Biochemist: The target is acyl carrier protein.
Target sequence: MDIFEKVKQIIVDQLGVDEEEVTMETSFEDLNADSLDIVELIMALEEEFELEIPDEDAEKITTVADAVEYIKNRV
Starting antibody Fv, each chain numbered sequentially: VH: EVQLVESGGGLVQPGGSLRLSCAASGFTSRRHLDTWVRQAPGKGLEWVSYILSLLSLIYYADSVKGRFTISRDNSKNTLYLQMNSLRAEDTAVYYCARYEFTRSGKRYMVWGQGTLVTVSS VL: DIQMTQSPSSLSASVGDRVTITCQASQDNIKRFNWYQQKPGKAPKLLIYDISNLQTGVPSRFSGSGSGTDFTFTISSLQPEDIATYYCQQISNNTMTFGQGTKVEIK

Modelled complex:
């Protein structure tokens, strides 16, 4: 399955937003994610893609594209 | 087994300072929210401050802003609360607590036993 | 900035009674909403997290529900060991707020 589509579905489920709001250019701040939401998103991504994301890398993931590119480089 | 142990409480005069410590042990997750919550004698729970491990974000209740400072020493796995310019209304049992984020989606809130701070002449 | 109004301040009920405690938040869209039990001289204990999820090891007679600004905590059949003070809590990006507490006694 497409990495973007998996990431989008996680964001939709975790933040309760519409699929149409989630694009590669979308930031988590644009979706009204608070800092706790971001922690939960990072952990959901780790679980889905069987990754460990160090905190220093997680802090740099602020957009959908950041997440997708991070995952593509490691799966 | 996870554990939080507070220390550093005691009697202090108004205007004085104290530093509280909260030693954490047995935790395996690196993603957590560490918090100080206080309870004045016979009163309810009042949030003081928290620090989020991811993003290193720190927030304070209005009643303590500018007087209290939360911090962590990751090498000692210890949370601190530096309390300055203490007032009688700061008298309380101070609890540290950790809200742990887990991959299973379960949430755990672990509390210490509390340490008493008394601000009195 | 979020205020929590918890009701009632105290109540007395008989063993076996259904007990209901409510909290009203000053803002809507609260999704991280918890309930705690605190017995005298002890630290609070988490019972319900994220509105309706039962913490591990907590008896099933405890439940939570709610959405928007209105949240409810229920003990379906009060037991003697449930004598305690109960607190609601919200956790947000920049604040954590507790209700003022509800003292539950057996009559």
């Amino acid at each position: 399955m497409d990495i973007f589509e998996k990431v989008k579905q996680i964001i939709v489920d975790q933040l309760g937003v519409d699929e149409e709001e989630v694009t590669m250019e979308t930031s988590f701040e644009d979706l009204n994610a608070d800092s706790l939401d971001i922690v939960e998103l990072i952990m959901a991504l780790e679980e889905e893609f069987e990754l460990e994301i160090p905190d220093e890398d997680a802090e740099k993931i602020t957009t959908v594209a950041d997440a997708v590119e991070y995952i593509k480089n490691r799966v | 087994e996870v554990q939080l142990v507070e220390s550093g409480g005691g009697l202090v005069q108004p205007g004085g300072s104290l530093r509280l410590s909260c030693a954490a042990s047995g935790f395996t997750s690196r993603r957590h929210l560490d918090t100080w919550v206080r309870q004045a004698p016979g009163k309810g729970l009042e949030w003081v401050s928290y620090i989020l491990s991811l993003l290193s974000l720190i927030y304070y209740a209005d009643s303590v802003k500018g007087r209290f400072t939360i911090s962590r020493d990751n090498s000692k796995n210890t949370l601190y609360l530096q309390m300055n310019s203490l007032r009688a209304e700061d008298t309380a049992v101070y609890y540290c607590a950790r809200y742990e984020f887990t991959r299973s989606g379960k949430r755990y809130m672990v509390w210490g036993q509390g340490t008493l701070v008394t601000v009195s002449s | 900035d979020i205020q929590m109004t918890q009701s009632p301040s105290s109540l007395s009920a008989s063993v076996g009674d259904r007990v209901t405690i409510t909290c009203q938040a000053s803002q809507d869209n609260i999704k991280r909403f918890n309930w705690y039990q605190q017995k005298p001289g002890k630290a609070p204990k988490l019972l319900i997290y994220d509105i309706s999820n039962l913490q591990t090891g907590v008896p099933s007679r405890f439940s939570g529900s709610g959405s928007g600004t209105d949240f409810t905590f229920t003990i379906s059949s009060l037991q003697p060991e449930d004598i305690a003070t109960y607190y609601c809590q919200q956790i947000s990006n920049n604040t954590m707020t507790f209700g003022q507490g509800t003292k539950v006694e057996i009559k």
Every structure and every verdict on binding here is computed; none has been measured. The first design carries H:F101Y. H:Phe101, in CDR-H3, packs against the target's Leu36, Val39, Glu40 and Met43. What does the added hydroxyl do?

Structural biologist: Predicted affinity stays about the same, so the starting design remains the best design so far. H:Tyr101 hydrogen-bonds to the target's Glu40 and still packs on Glu40 and Met43, but it loses Leu36 and Val39. Perhaps the new polar contact roughly pays for the lost greasy ones.

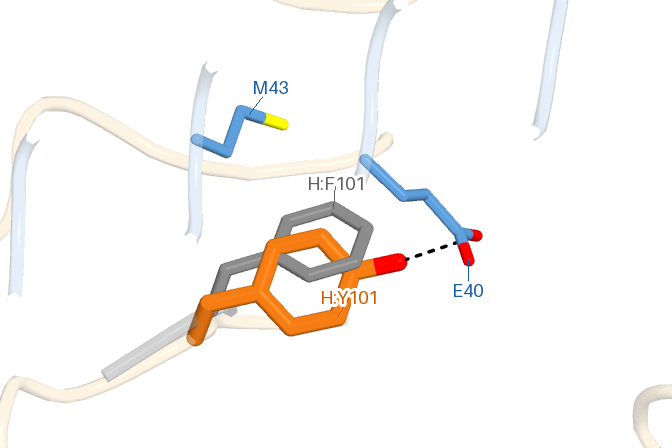
Close-up of H:F101Y, with the old side chain in gray, the new one in orange and the target's Glu40 and Met43 in blue. Here and below, any dashes link polar atoms that lie close in one sampled model; the discussion ignores those that don't recur across predictions.

Biochemist: Next is H:L52R + H:R107H. H:Leu52, in CDR-H2, packs on the target's Ser35, Leu36 and Val39. H:Arg107, in CDR-H3, packs on the target's Glu40 and forms a salt bridge with it.

Structural biologist: This design is a poorer predicted binder, and neither swap is kept. H:Arg52 keeps only Ser35 on the target, through packing and a hydrogen bond, while H:His107 still packs on Glu40 but without the salt bridge. The likely cost is lost hydrophobic contact, a lost charge pair, or both; the pair of swaps can't be separated.

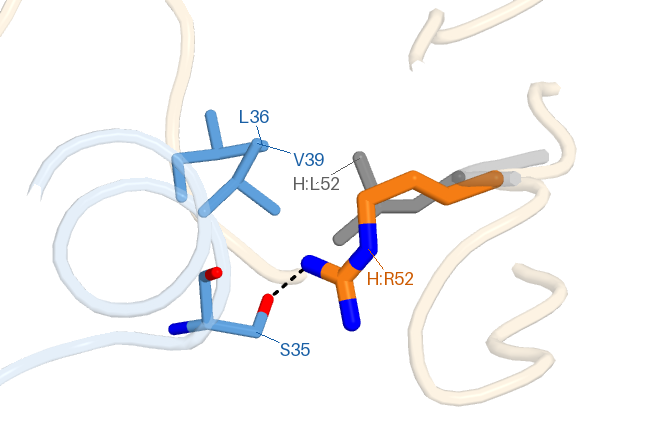
Close-up of H:L52R beside the target's Ser35, Leu36 and Val39.

Biochemist: Now H:L33I + H:L52M. H:Leu33, in CDR-H1, packs on the target's Leu36, and H:Leu52 covers Ser35, Leu36 and Val39 as before.

Structural biologist: The predictions put it level with the best design so far, which stays unchanged. H:Ile33 still packs on the target's Leu36, and H:Met52 still reaches Ser35, Leu36 and Val39. Each swap trades one hydrophobic side chain for another of similar size, which probably explains the small effect.

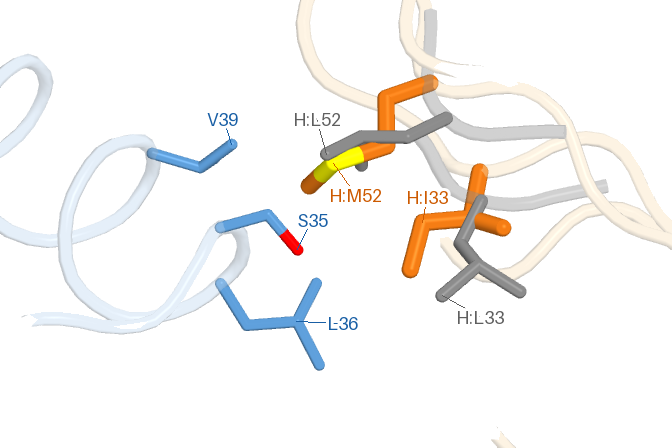
Close-up of H:L33I and H:L52M beside the target's Ser35, Leu36 and Val39.

Biochemist: On the light chain, L:I91N. L:Ile91 is in CDR-L3 and packs on the target's Leu36. What happens with a polar amide there?

Structural biologist: The swap is predicted to boost binding, so it is carried forward. L:Asn91 itself makes only slight contact with the target's Leu36. Around it, though, H:Tyr59 gains a hydrogen bond to the target's Ser35, and L:Asn94 gains one to that serine's backbone, while H:Arg103 loses its salt bridge with Glu46. The benefit may therefore come through the neighbors, as a smaller hydrophobic contact gives way to polar ones.

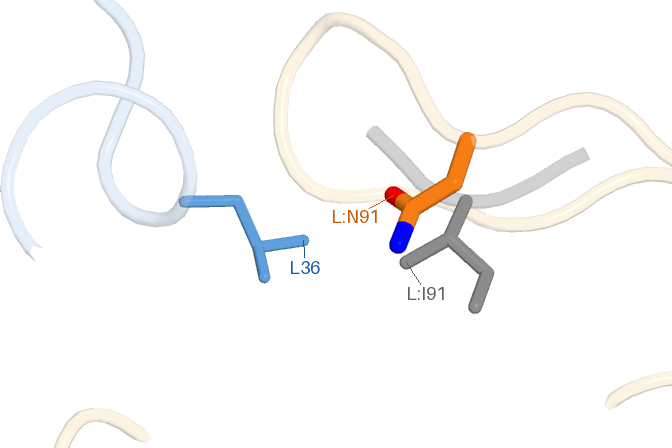
Close-up of L:I91N beside the target's Leu36.

Biochemist: With L:Asn91 in place, the next design adds H:R31Y + H:R103S. H:Arg31, in CDR-H1, has salt bridges with the target's Glu46 and Asp55, a side-chain hydrogen bond to the backbone of Ile53, and packing on Met43. H:Arg103, in CDR-H3, now sits near Glu47 with little contact.

Structural biologist: Predicted affinity increases, and both swaps are kept. H:Tyr31 packs on the target's Val39, Met43 and Glu46 and hydrogen-bonds to Glu46; H:Ser103 packs on Glu47. A tyrosine can offer an aromatic face and a polar group together, which may suit this mix of greasy and acidic residues. Still, the swaps arrive together, so neither can claim the gain yet.

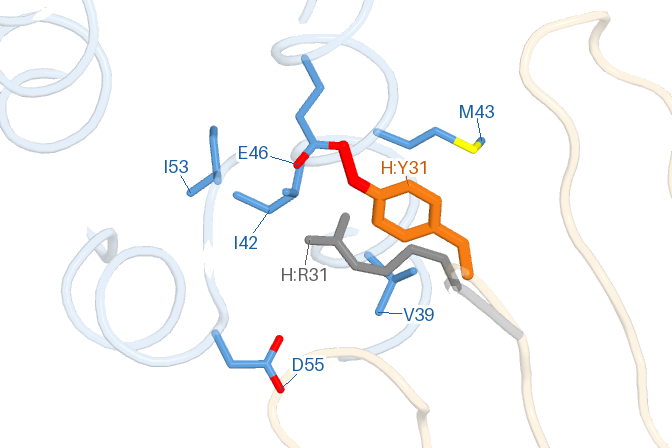
Close-up of H:R31Y beside the target's Val39, Ile42, Met43, Glu46, Ile53 and Asp55.

Biochemist: Next door in CDR-H1, H:R30K. H:Arg30 forms salt bridges with the target's Glu46 and Glu52, packs on Glu52, and hydrogen-bonds through its side chain to the backbone of Ile53.

Structural biologist: This is a better predicted binder, and H:Lys30 joins the best design so far. The lysine keeps the salt bridge with the target's Glu46 and the bond to Ile53's backbone, but gives up Glu52. The positive charge is retained, yet the contacts don't show why having fewer of them should help.

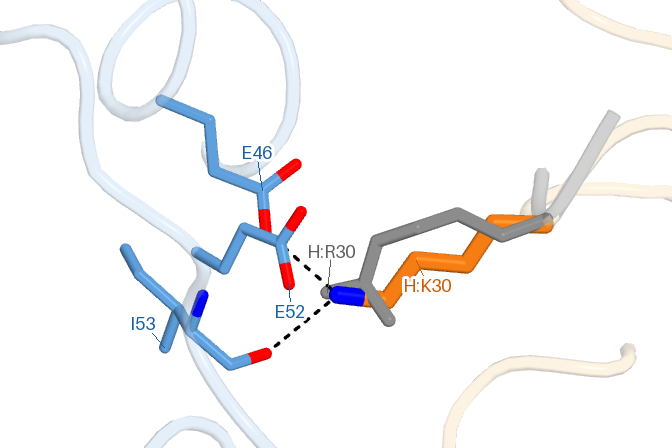
Close-up of H:R30K beside the target's Glu46, Glu52 and Ile53.

Biochemist: Then H:Y50M + L:N94K. H:Tyr50, in CDR-H2, lightly touches the target's Ser35 and Leu36. L:Asn94, in CDR-L3, hydrogen-bonds to Ser35, both side chain and backbone.

Structural biologist: Predicted affinity decreases by a large margin, and the design is dropped. Neither H:Met50 nor L:Lys94 holds a steady contact with the target, and H:Leu33 also loses its packing on Leu36. Loss of the contacts around Ser35 is a plausible cause, but this design can't say which swap does more harm.

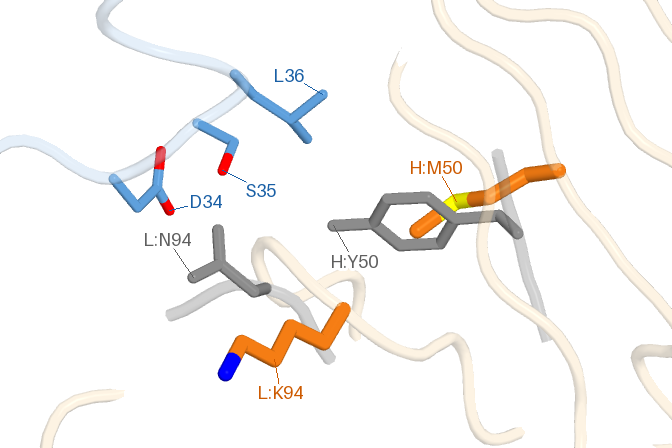
Close-up of H:Y50M and L:N94K beside the target's Asp34, Ser35 and Leu36.

Biochemist: H:T102L is a single swap in CDR-H3. H:Thr102 only grazes the target's Met43. Does a greasier side chain find more to hold?

Structural biologist: Binding is predicted to be about the same, so H:Thr102 stays. H:Leu102 also makes only marginal contact with the target's Met43. A position this far to the edge of the contact probably has little direct say.

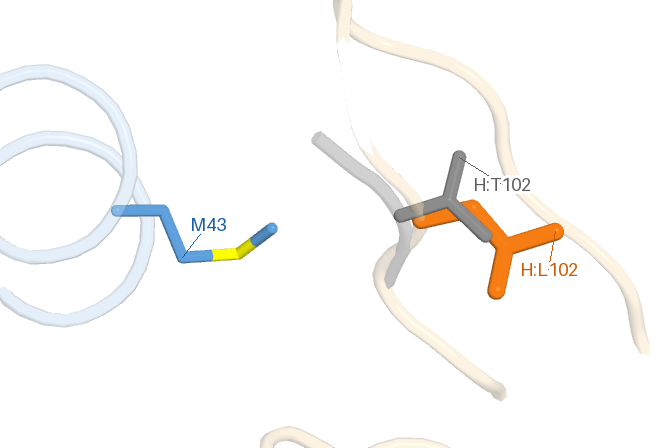
Close-up of H:T102L beside the target's Met43.

Biochemist: H:L55K + H:F101Y brings back the tyrosine, now in the improved background. H:Leu55, in CDR-H2, packs on the target's Asp55 and Glu59 and bonds to Asp55 through its own backbone. H:Phe101 packs on Leu36, Val39 and Met43.

Structural biologist: The pair is predicted to diminish binding, and the best design so far stands. H:Lys55 keeps the backbone bond to the target's Asp55 and the packing on Glu59, but shows no salt bridge. H:Tyr101 packs on Glu40 and Met43, losing Leu36 and Val39, this time without a hydrogen bond to Glu40. That uncompensated hydrophobic loss may matter, though the lysine's share is unknown.

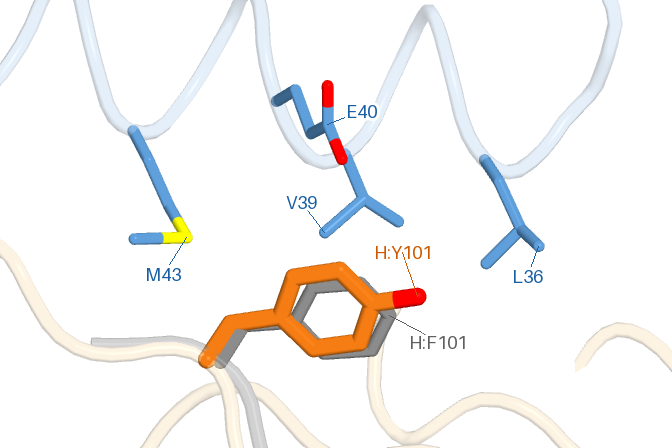
Close-up of H:F101Y beside the target's Leu36, Val39, Glu40 and Met43.

Biochemist: H:Y59L, again in CDR-H2. H:Tyr59 packs on the target's Ser35.

Structural biologist: The result is a far poorer predicted binder, so the tyrosine stays. H:Leu59 has no steady contact with the target, and nearby H:Leu55 loses its hold on Asp55, although H:Leu54 picks up new packing. Leucine lacks the tyrosine's aromatic ring and hydroxyl, and one or both probably matter beside Ser35.

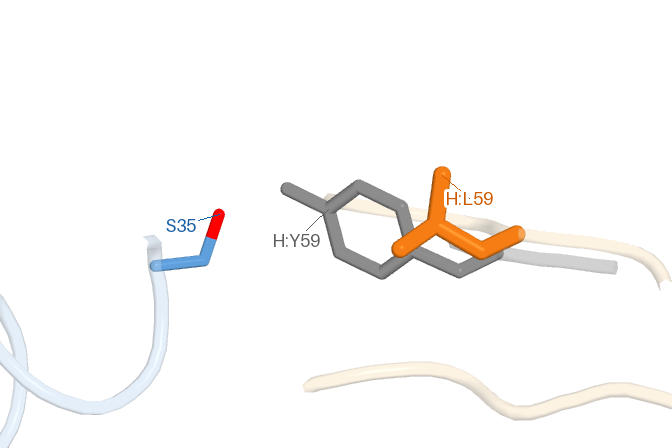
Close-up of H:Y59L beside the target's Ser35.

Biochemist: L:R32L removes a charge from CDR-L1. L:Arg32 forms salt bridges with the target's Asp34 and Asp37 and packs on Leu36.

Structural biologist: Predicted affinity decreases, and L:Arg32 is retained. L:Leu32 still packs on the target's Leu36, but the salt bridges are gone. The likely lesson is that greasy contact alone doesn't replace a positive charge facing these aspartates.

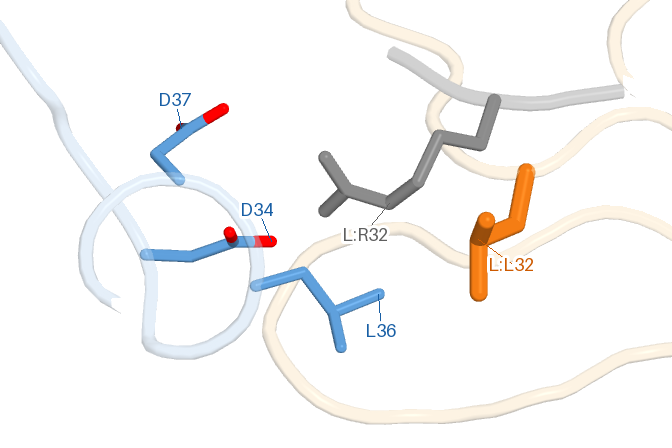
Close-up of L:R32L beside the target's Asp34, Leu36 and Asp37.

Biochemist: H:Y50I + H:T102A returns to H:Tyr50, which lightly touches the target's Ser35 and Leu36, and to H:Thr102 at the edge of Met43.

Structural biologist: Binding is predicted to diminish greatly; neither swap is kept. H:Ile50 makes no steady contact with the target, while H:Ala102 grazes Met43 much as the threonine does. Losing the aromatic ring at 50 is the likelier cause, but H:T102A hasn't been tried alone.

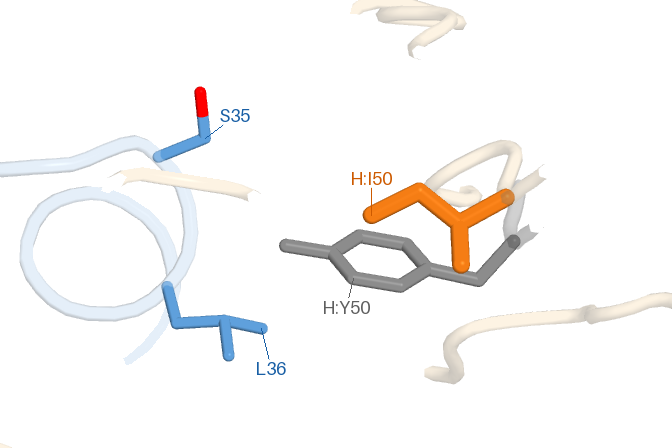
Close-up of H:Y50I beside the target's Ser35 and Leu36.

Biochemist: What of H:Y59A + L:R32N? H:Tyr59 packs on the target's Ser35; L:Arg32 has its salt bridges with Asp34 and Asp37 and its packing on Leu36.

Structural biologist: It is a much poorer predicted binder, and the best design so far is unchanged. H:Ala59 has no steady target contact, and L:Asn32 keeps Leu36 but neither salt bridge. Both losses probably hurt, since H:Y59L and L:R32L each lower predicted affinity alone, but their shares here are unknown.

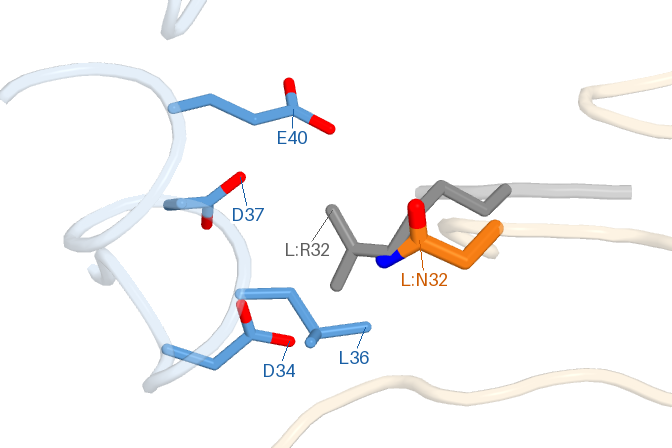
Close-up of L:R32N beside the target's Asp34, Leu36, Asp37 and Glu40.

Biochemist: H:S103A tests the serine that came in with H:Tyr31. H:Ser103 lightly touches the target's Met43 and Glu47.

Structural biologist: Predicted affinity hardly moves, and H:Ser103 stays. H:Ala103 makes the same light contacts, so the serine's hydroxyl seems to add little. That doesn't settle what removing the original arginine does.

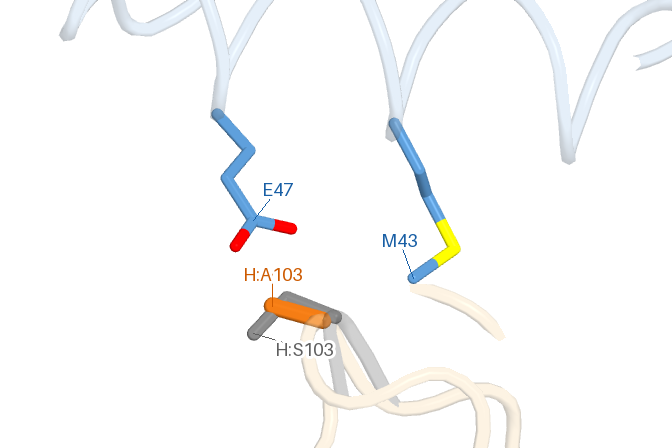
Close-up of H:S103A beside the target's Met43 and Glu47.

Biochemist: L:F33L is also in CDR-L1, but L:Phe33 has no steady contact with the target. Does its size matter anyway?

Structural biologist: Apparently not much: the design ranks about level with the best design so far, which is kept. L:Leu33 doesn't touch the target either, so a small effect is unsurprising.

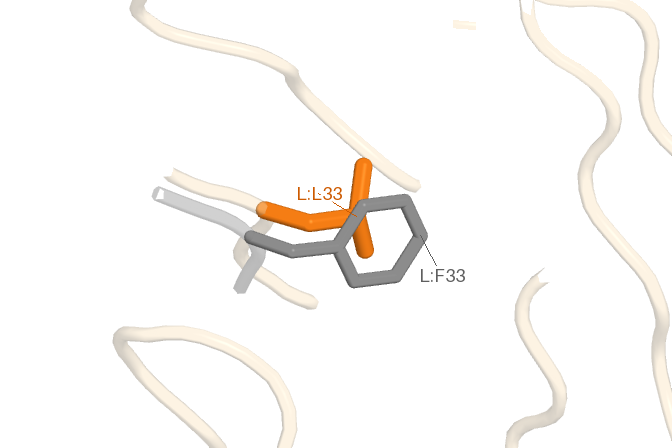
Close-up of L:F33L, where no target residue is close enough to be drawn.

Biochemist: L:N94H takes the CDR-L3 asparagine by itself. L:Asn94 hydrogen-bonds to the side chain and backbone of the target's Ser35.

Structural biologist: Predicted affinity drops sharply, and the asparagine is retained. L:His94 only brushes the target's Asp34 and Ser35, with no hydrogen bond. Nearby, H:Tyr59 loses its packing on Ser35 and L:Asn93 its backbone bond to Asp34. The bulkier ring may fit poorly where the asparagine sits.

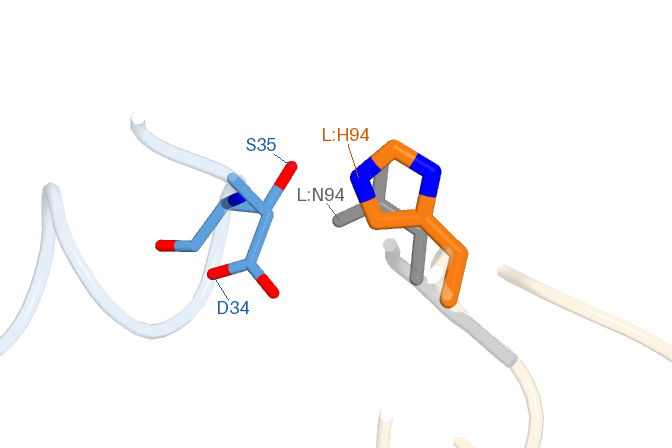
Close-up of L:N94H beside the target's Asp34 and Ser35.

Biochemist: H:L57P + H:T102L puts a proline in CDR-H2, where H:Leu57 lightly touches the target's Ser35, and brings back the leucine at H:102, beside Met43.

Structural biologist: The combination is a better predicted binder, and both swaps are carried forward. H:Pro57 and H:Leu102 touch the target as lightly as their predecessors. Elsewhere, H:Phe101 gains packing on Glu40 and H:Ser104 a backbone hydrogen bond to Glu47. H:T102L alone changes little, so the proline probably matters, alone or together with the leucine. It may act by stiffening its loop, but the contacts don't prove that.

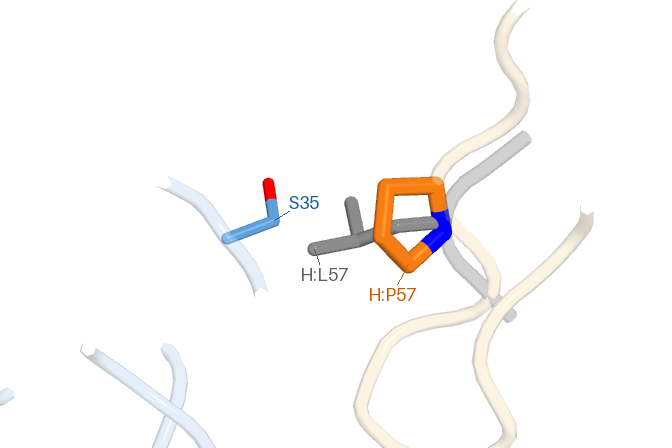
Close-up of H:L57P beside the target's Ser35.

Biochemist: In that new background, L:N94K is tried without any partner. L:Asn94 now hydrogen-bonds through its side chain to the backbone of the target's Ser35.

Structural biologist: The swap is predicted to diminish binding, so L:Asn94 stays. L:Lys94 has no steady contact with the target. H:Tyr50 also loses its packing on Leu36, and L:Lys31 its contacts with Asn32 and Asp34. Even beside an acidic surface, an added positive charge apparently doesn't make up for the lost hydrogen bond.

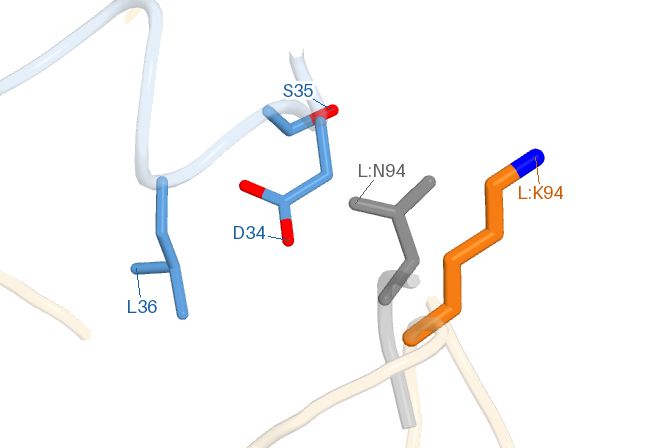
Close-up of L:N94K beside the target's Asp34, Ser35 and Leu36.

Biochemist: Which design ends up best, and what does it carry?

Structural biologist: The one with H:L57P + H:T102L, on top of L:I91N, H:R31Y + H:R103S and H:R30K. It is a far better predicted binder than the starting design, and its modelled interface is confident.
Final design: VH: EVQLVESGGGLVQPGGSLRLSCAASGFTSKYHLDTWVRQAPGKGLEWVSYILSLLSPIYYADSVKGRFTISRDNSKNTLYLQMNSLRAEDTAVYYCARYEFLSSGKRYMVWGQGTLVTVSS VL: DIQMTQSPSSLSASVGDRVTITCQASQDNIKRFNWYQQKPGKAPKLLIYDISNLQTGVPSRFSGSGSGTDFTFTISSLQPEDIATYYCQQNSNNTMTFGQGTKVEIK

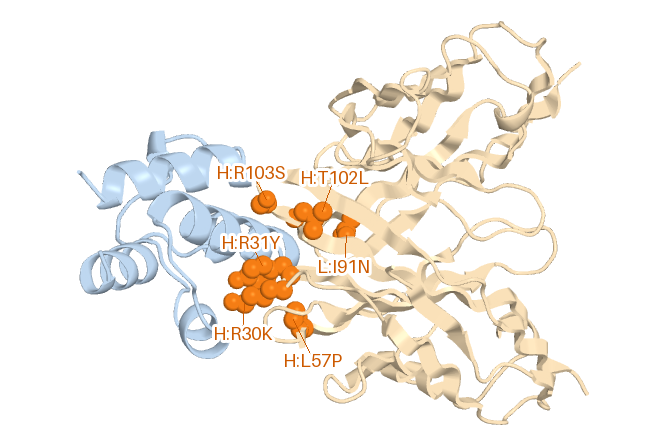
The whole final complex, with the target in pale blue, the binder in pale orange and the side chains that differ from the start as orange spheres.

Biochemist: So what does this target want from a binder?

Structural biologist: The predictions favor a greasy center with polar and positively charged contacts around it. H:33 and H:52 want hydrophobic side chains against the target's Leu36, with H:52 also covering Ser35; isoleucine and methionine serve about as well as leucine when swapped in together. At H:101, phenylalanine is the safer choice, as tyrosine is neutral once and part of a poorer pair later.

Around the target's Ser35, keep H:Tyr59 and L:Asn94: every replacement tried there lowers predicted affinity, alone or in company. H:Tyr50 looks important too, though it was only ever changed alongside another residue.

Charge should be placed, not spread. L:Arg32 suits the target's Asp34 and Asp37, and H:Lys30 suits Glu46. H:Arg107 pairs with Glu40, but its value was never isolated. By contrast, H:31 does well as tyrosine despite the acidic surroundings, with the caveat that H:R103S came with it, and lysine at L:94 is unfavorable.

Avoid trading the aromatic rings at H:50 and H:59 for aliphatic side chains, removing the charge at L:32, or crowding L:94. Positions that barely meet the target, such as H:102, H:103 and L:33, tolerate the single swaps tried. Light contact doesn't always mean little influence, though: H:Tyr50 and probably H:Pro57 seem to matter more than their contacts suggest.